The binder covers a largely helical face of a tetratricopeptide repeat protein from Polaromonas. At one end of this face, a helix presents a strip of nonpolar side chains beside an arginine and a lysine. Further along, neighbouring helices form a surface rich in aromatic residues.

Target sequence: MLALKYRCLKIRALMLLVLCRPQAALPMFARMLLVRPGDAYALASQAHVLAQLGHVPEAIASLQALVEACPQQAAAWFNLAYVLQDVGRLLEAEAAFRQALALDPRLDRAWYGLALALIGRSQLDEAVQALEKNTGLQPLSPYGWYRLAQVRLALGQTAAARQVVAHLRQFEPRLARQLATELGFPGHATH

Starting design, a 65-residue minibinder: MSREEYEEYLRRVVERAGGARNAILVLRDIIFEAAERGDEETLDAAEWALSKLLFGPFAIEPPRR

Structure prediction before any mutation:
């Protein structure tokens, strides 16, 4: 039966990935797509593996097919946005991140990705807004706070940047010290 | 299984295995055993959990029945 054939291919692909053989997993995903054209799992998994192997144009083509097949899954748009951002197609990445967030505004990784795309386009005020969403959703994750301090300082908001470093120190003191040094804040900002 | 139940399954497997790397090996064994007995419910959960560990934030949402 086609359902059994599909599942066997999926298990083979997963086992090849566990064995660190991503190139061998690609034919399994391709065969899954022959059984189920437009299958979101196979398209997304194939794209991830292709990107890992440096086959970026093929990864983007697979992700474009994914968003056509599953336009209402935020993760599909997030996957496309991520790869577009990685190759510097920042306007397209921003649009895809915004589509993911329209579908799921609680997707903290998409707020962070949107912020990085906005930073790359020198849209620093909007990047602050995206990072505030990210840090609100993930208040104990240091990465959004770290970027927020950097962007606020780039905007000339030195006092606000210092407050972010002080906040980060409350739960990540080693990283806050590293950040204070990177930003050039005197006296270590240990308080 | 709901999305919340898939997420709880993943969290429990990672805790019992002692970390994400060990959980990958545990899930491998669970998948082989579930495949042999035709346990589709366990396969759905374990395959999703393994995909989440392998692909991270890029994993597609868990299947609905």
């Amino acid at each position: 039966m086609l359902a059994l054939k599909y599942r066997c291919l999926k298990i083979r692909a997963l086992m090849l990935l566990v064995l660190c053989r991503p190139q061998a997993a690609l034919p399994m995903f391709a065969r899954m797509l022959l059984v189920r054209p437009g299958d979101a799992y196979a398209l997304a998994s194939q794209a991830h593996v292709l990107a890992q192997l440096g086959h970026v144009p093929e990864a983007i083509a697979s992700l474009q097919a994914l968003v056509e097949a599953c336009p209402q899954q935020a993760a599909a748009w997030f996957n496309l946005a991520y790869v577009l951002q990685d190759v510097g197609r920042l306007l397209e990445a921003e649009a895809a991140f915004r589509q993911a967030l329209a579908l799921d505004p609680r997707l903290d990784r998409a707020w962070y990705g949107l912020a990085l795309a906005l930073i790359g386009r020198s849209q620093l005020d909007e990047a602050v807004q995206a990072l505030e969403k990210n840090t609100g959703l993930q208040p104990l994750s240091p990465y959004g706070w770290y970027r927020l301090a950097q962007v606020r300082l780039a905007l000339g908001q030195t006092a606000a940047a210092r407050q972010v470093v002080a906040h980060l120190r409350q739960f990540e003191p080693r990283l806050a010290r590293q950040l204070a040094t990177e930003l050039g804040f005197p006296g270590h900002a240990t308080h | 299984m709901s999305r919340e139940e898939y997420e709880e399954y993943l969290r429990r497997v990672v805790e019992r295995a002692g970390g994400a790397r060990n959980a990958i090996l545990v899930l491998r064994d669970i998948i082989f055993e579930a495949a042999e007995r035709g346990d589709e419910e366990t396969l759905d959960a374990a395959e999703w959990a393994l995909s989440k560990l392998l692909f991270g934030p890029f994993a597609i949402e868990p299947p609905r029945r």

The binder's second and third helices lie against the target's nonpolar strip of I11, L14, M15, L17 and V18, with binder D44 and E47 forming salt bridges at its basic edge. The loop after the third helix reaches toward target H48, F78, N79 and Y82.

All structures and changes in binding described here come from computation, and none has been measured. Each candidate carries one binder mutation and is compared with the template, meaning the best design up to that point, initially the starting design.

The first candidate is L54V, in the third helix, where the leucine rests against target L17. It ranks lower than the template. Valine touches target L14 and L17, but binder F32, E47 and L50 each lose a contact with the strip. The shorter, branched side chain may change how the helices sit.

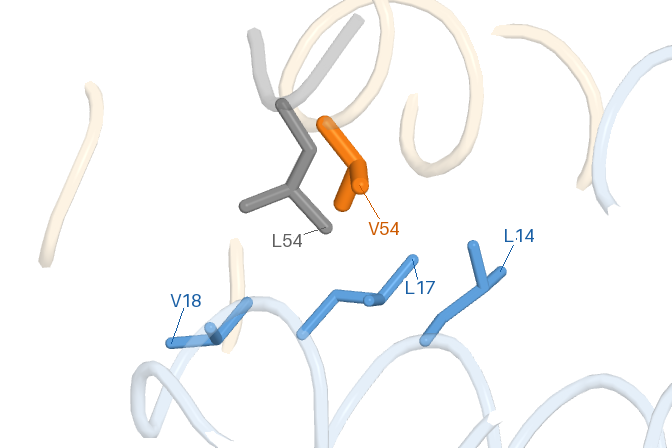
L54V beside target L14, L17 and V18, with the old side chain in gray, the new one in orange and target residues in blue. Each close-up shows one of several predicted models, with close polar atoms joined by dashes; a bond that most other predictions lack is treated as absent in the text.

P57E replaces a loop proline that leans on target R109. The ranking hardly moves, and the template stays. Glutamate lies against target Y82, and its backbone hydrogen-bonds to R109, but no salt bridge appears. Binder F58 gains target V83 while losing F78 and its hydrogen bond to N79, so gains and losses may cancel.

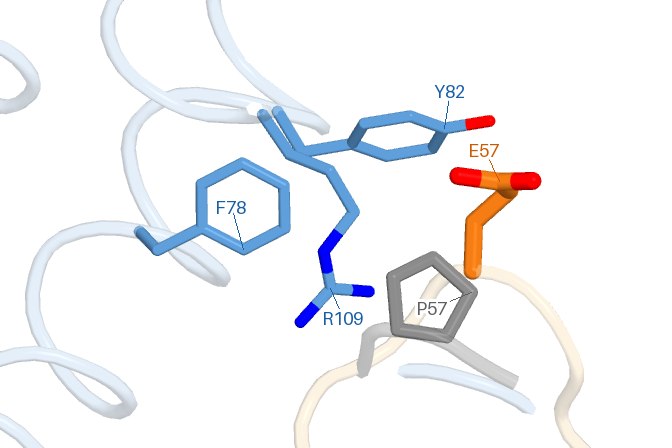
P57E with target F78, Y82 and R109.

F55L changes the end of the third helix, where phenylalanine contacts target L17, S45 and H48. By the model, this candidate is more likely to bind, and it becomes the template. Leucine keeps S45 and H48 and lets go of L17. In the loop, binder P57 shifts onto target Y82 and makes a backbone hydrogen bond to R109, while binder F58 gains target A47 and gives up F78 and its hydrogen bond to N79. The smaller side chain may let the loop settle more favorably.

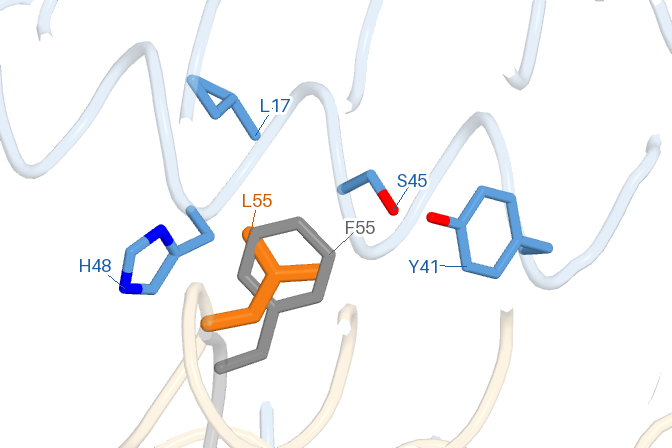
F55L with target L17, Y41, S45 and H48.

L43F puts a ring in the third helix, where leucine lies along target R7. The candidate ranks far lower. Phenylalanine reaches both R7 and target I11, but binder I31 loses I11, and binder E47 and L50 lose target L14. The ring probably crowds its neighbours out of place.

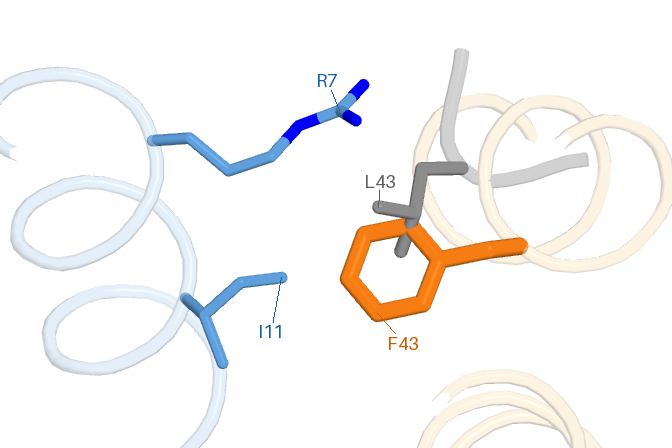
L43F with target R7 and I11.

In the second helix, I31T replaces an isoleucine that sits against target I11. The model makes this candidate much less likely to bind. Threonine touches I11 and M15 on the target, while binder P57 and A59 lose contacts at the far end of the interface. A hydroxyl is probably a poor match for this greasy patch.

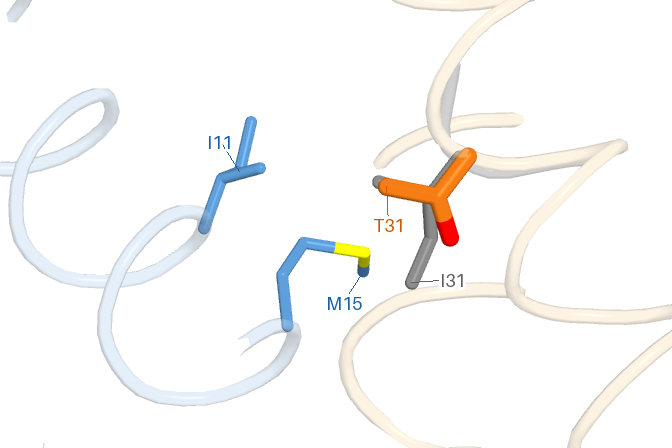
I31T with target I11 and M15.

I31V shortens the same isoleucine, the partner of target I11, by one carbon. It ranks lower. Valine also touches target I11 and M15, and the binder loop loses backbone hydrogen bonds to target R109 and N79. Valine and threonine are similar in shape, so the comparison suggests that lost bulk carries one cost and polarity adds another.

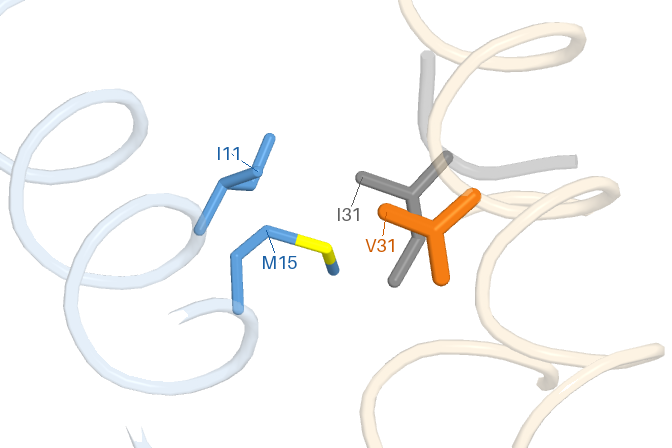
I31V with target I11 and M15.

L43D swaps the leucine alongside target R7 for an acid. This one falls far below the template. Aspartate does form a salt bridge with R7, yet binder I31 loses target I11 and binder E47 loses target L14. The charge pair apparently cannot replace the leucine's nonpolar packing.

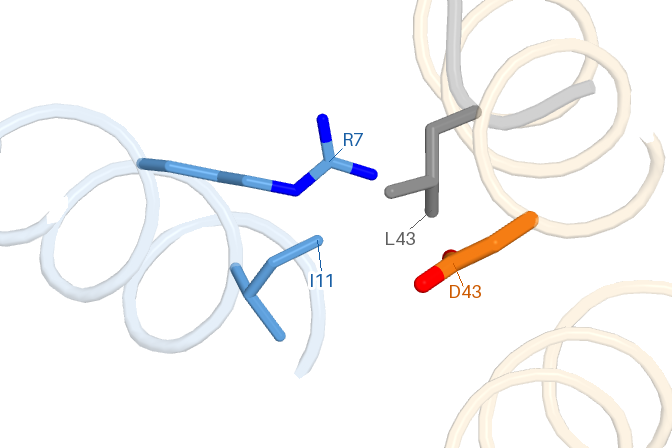
L43D with target R7 and I11.

A59I enlarges a loop alanine that touches target A75 and hydrogen-bonds through its backbone to target N79. It ranks higher and is carried forward, with F55L, as the new template. Isoleucine keeps both interactions and also reaches target F78 and L107. It likely fills a nonpolar hollow that alanine leaves partly empty.

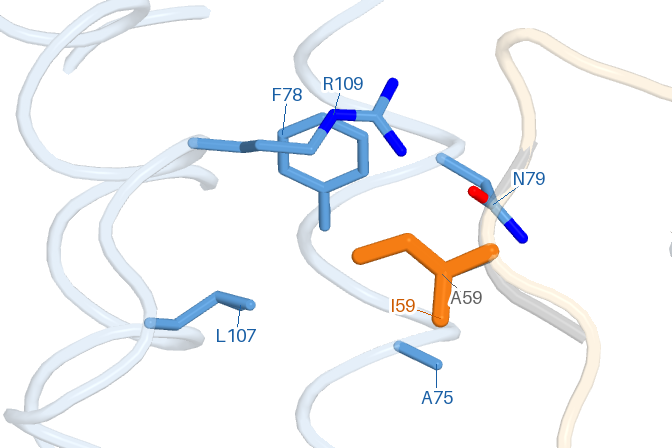
A59I with target A75, F78, N79, L107 and R109.

F58R changes the adjacent loop residue, whose ring nestles among target A47, H48, L63, N79 and V83. The result is less likely to bind, by the model. Arginine lies against target A44 and S45 instead, hydrogen-bonding to S45. That bond seems poor compensation for vacating a largely nonpolar pocket.

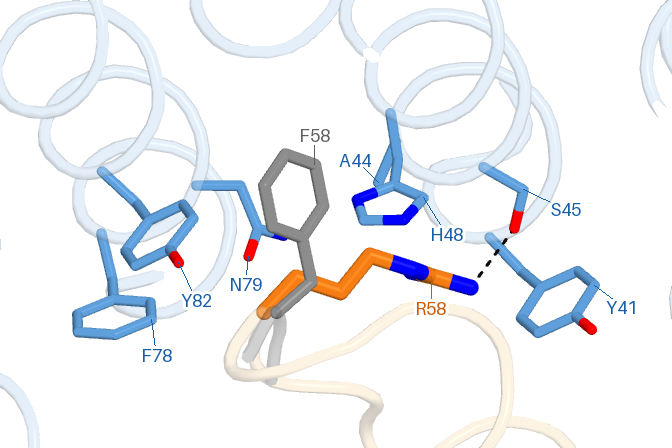
F58R with target Y41, A44, S45, H48, F78, N79 and Y82.

L54H replaces a leucine that, in the current template, only grazes target L14, L17, V18 and H48. The ranking drops sharply. Histidine makes firmer contact with L17 and V18, so lost contacts do not explain the result. A polar ring may be costly to bury against these aliphatic side chains.

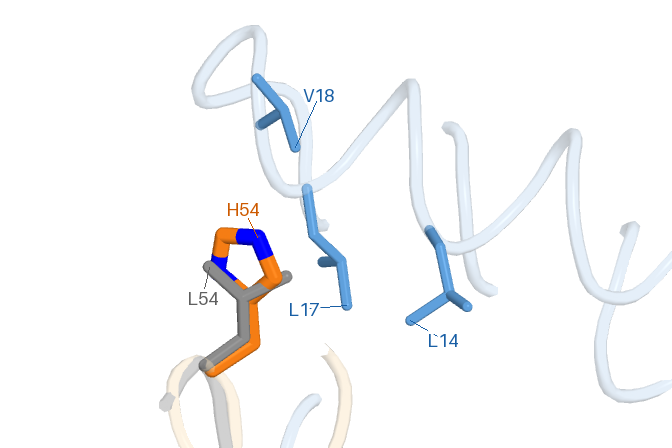
L54H with target L14, L17 and V18.

E40P, in the third helix, removes a glutamate that forms a salt bridge with target R7. The candidate ranks about level with the template, which is kept. Proline only brushes R7. The bridge may be dispensable because binder D44 and E47 also pair with that arginine.

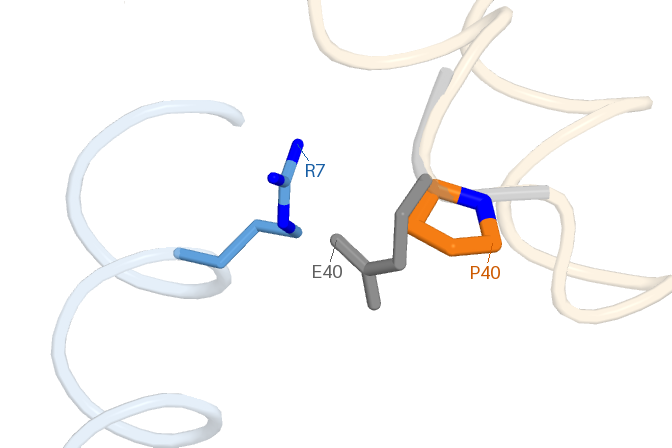
E40P with target R7.

L43R places a basic side chain where leucine runs along target R7. By the model, it is far less likely to bind. The new arginine lies against R7, bringing two positive charges together. Binder I31 again loses target I11, and binder E47 loses packing with target K10 and L14. Repulsion may contribute, but the acid and the ring fare badly too, which points to a need for leucine's nonpolar shape.

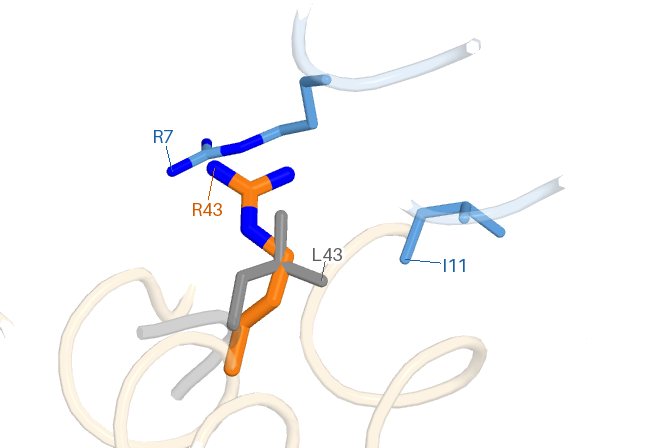
L43R with target R7 and I11.

I31W puts a large aromatic in place of the isoleucine against target I11. It ranks lower. Tryptophan spans target R7 and I11, while binder F32, E47 and L50 lose contacts with target M15, L14 and V18, respectively. Since smaller residues also lose ground, this site appears to need a close match in size.

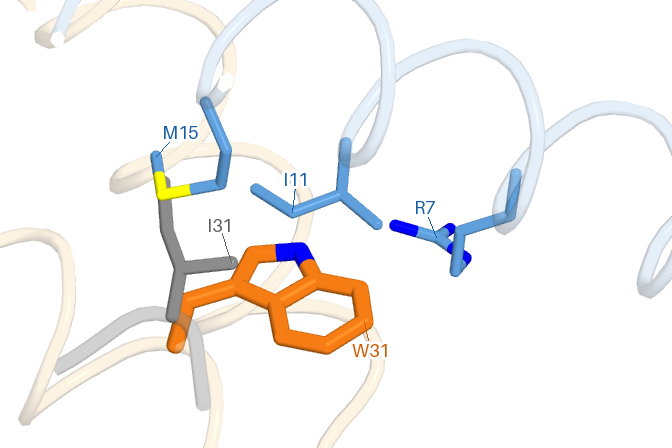
I31W with target R7, I11 and M15.

E61N alters a loop glutamate that rests on target Q73 and A75. The candidate is about as likely to bind as the template, by the model, and is not kept. Asparagine trades those contacts for a hydrogen bond to Q73, apparently an even exchange at the rim of the interface.

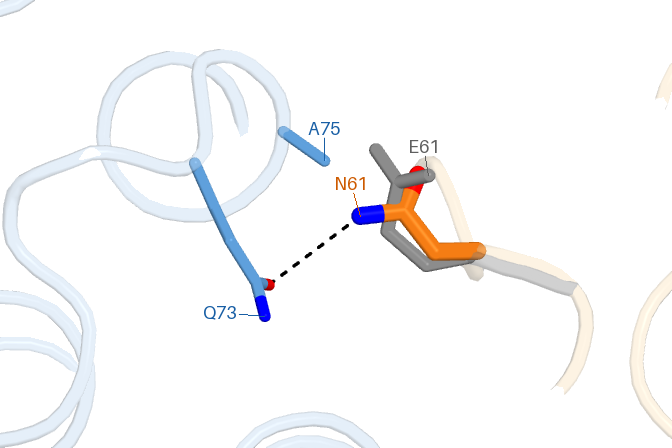
E61N with target Q73 and A75.

L54T brings a small polar residue to the position where leucine lightly touches target L14, L17, V18 and H48. It ranks below the template. Threonine settles against L17 alone. Taken with valine and histidine, this suggests that leucine's length and nonpolar character matter more than its slight contacts imply.

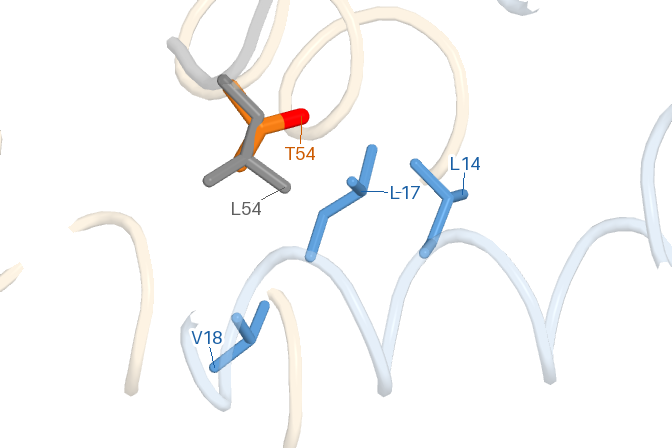
L54T with target L14, L17 and V18.

K52R changes a third-helix lysine whose positive charge sits near that of target R109. The ranking is essentially unchanged, and the template stands. Arginine makes no lasting contact with the target, which suggests that the nearness of the two charges costs little.

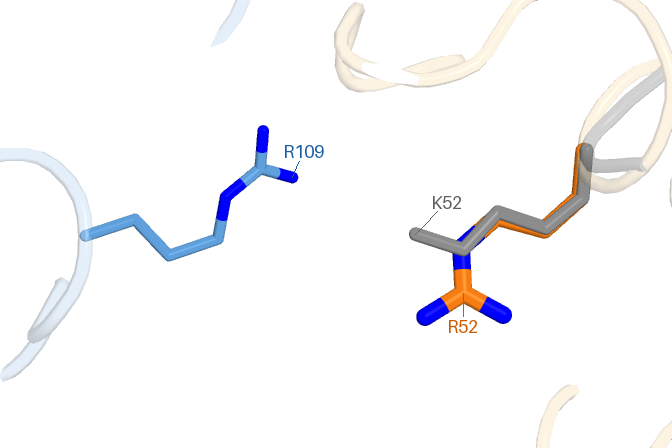
K52R with target R109.

The best design overall is F55L+A59I. It ranks higher than the starting design, and its interface is predicted with confidence.

Final sequence: MSREEYEEYLRRVVERAGGARNAILVLRDIIFEAAERGDEETLDAAEWALSKLLLGPFIIEPPRR

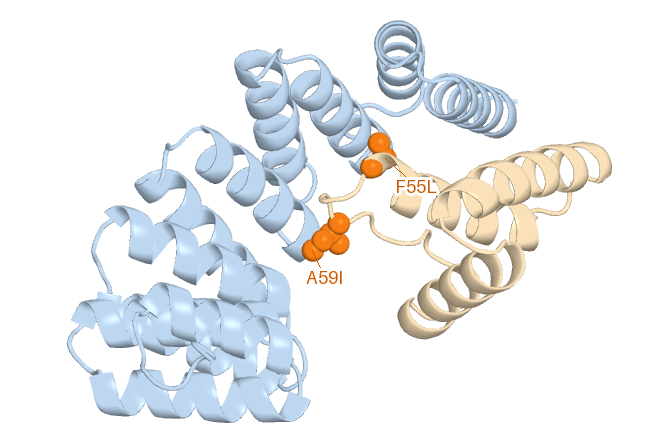
The final complex, with the target in pale blue, the binder in pale orange and the side chains that differ from the start as orange spheres.

Against this target, the predictions favor medium-sized aliphatic side chains along the first helix: isoleucine at binder position 31 against target I11, leucine at 43 along target R7, and leucine at 54 near target L17. Every replacement tried at these positions ranks lower, so changes of size, polarity or charge are best avoided there, even when they add a salt bridge. Binder I24, R28, F32 and L50 complete the cover of the strip, D44 and E47 meet its basic edge, and S51 hydrogen-bonds to target Y41, although none of these is varied here.

Toward the loop, the predictions favor leucine over phenylalanine at binder position 55, against target S45 and H48. They favor phenylalanine over arginine at 58, in the pocket by target H48, L63 and V83, and isoleucine over alanine at 59, reaching target F78 and L107 while the backbone holds N79. Binder positions 40, 52, 57 and 61 each tolerate the one change tried. Overall, the target appears to reward well-fitted nonpolar packing more than added charge pairs or hydrogen bonds.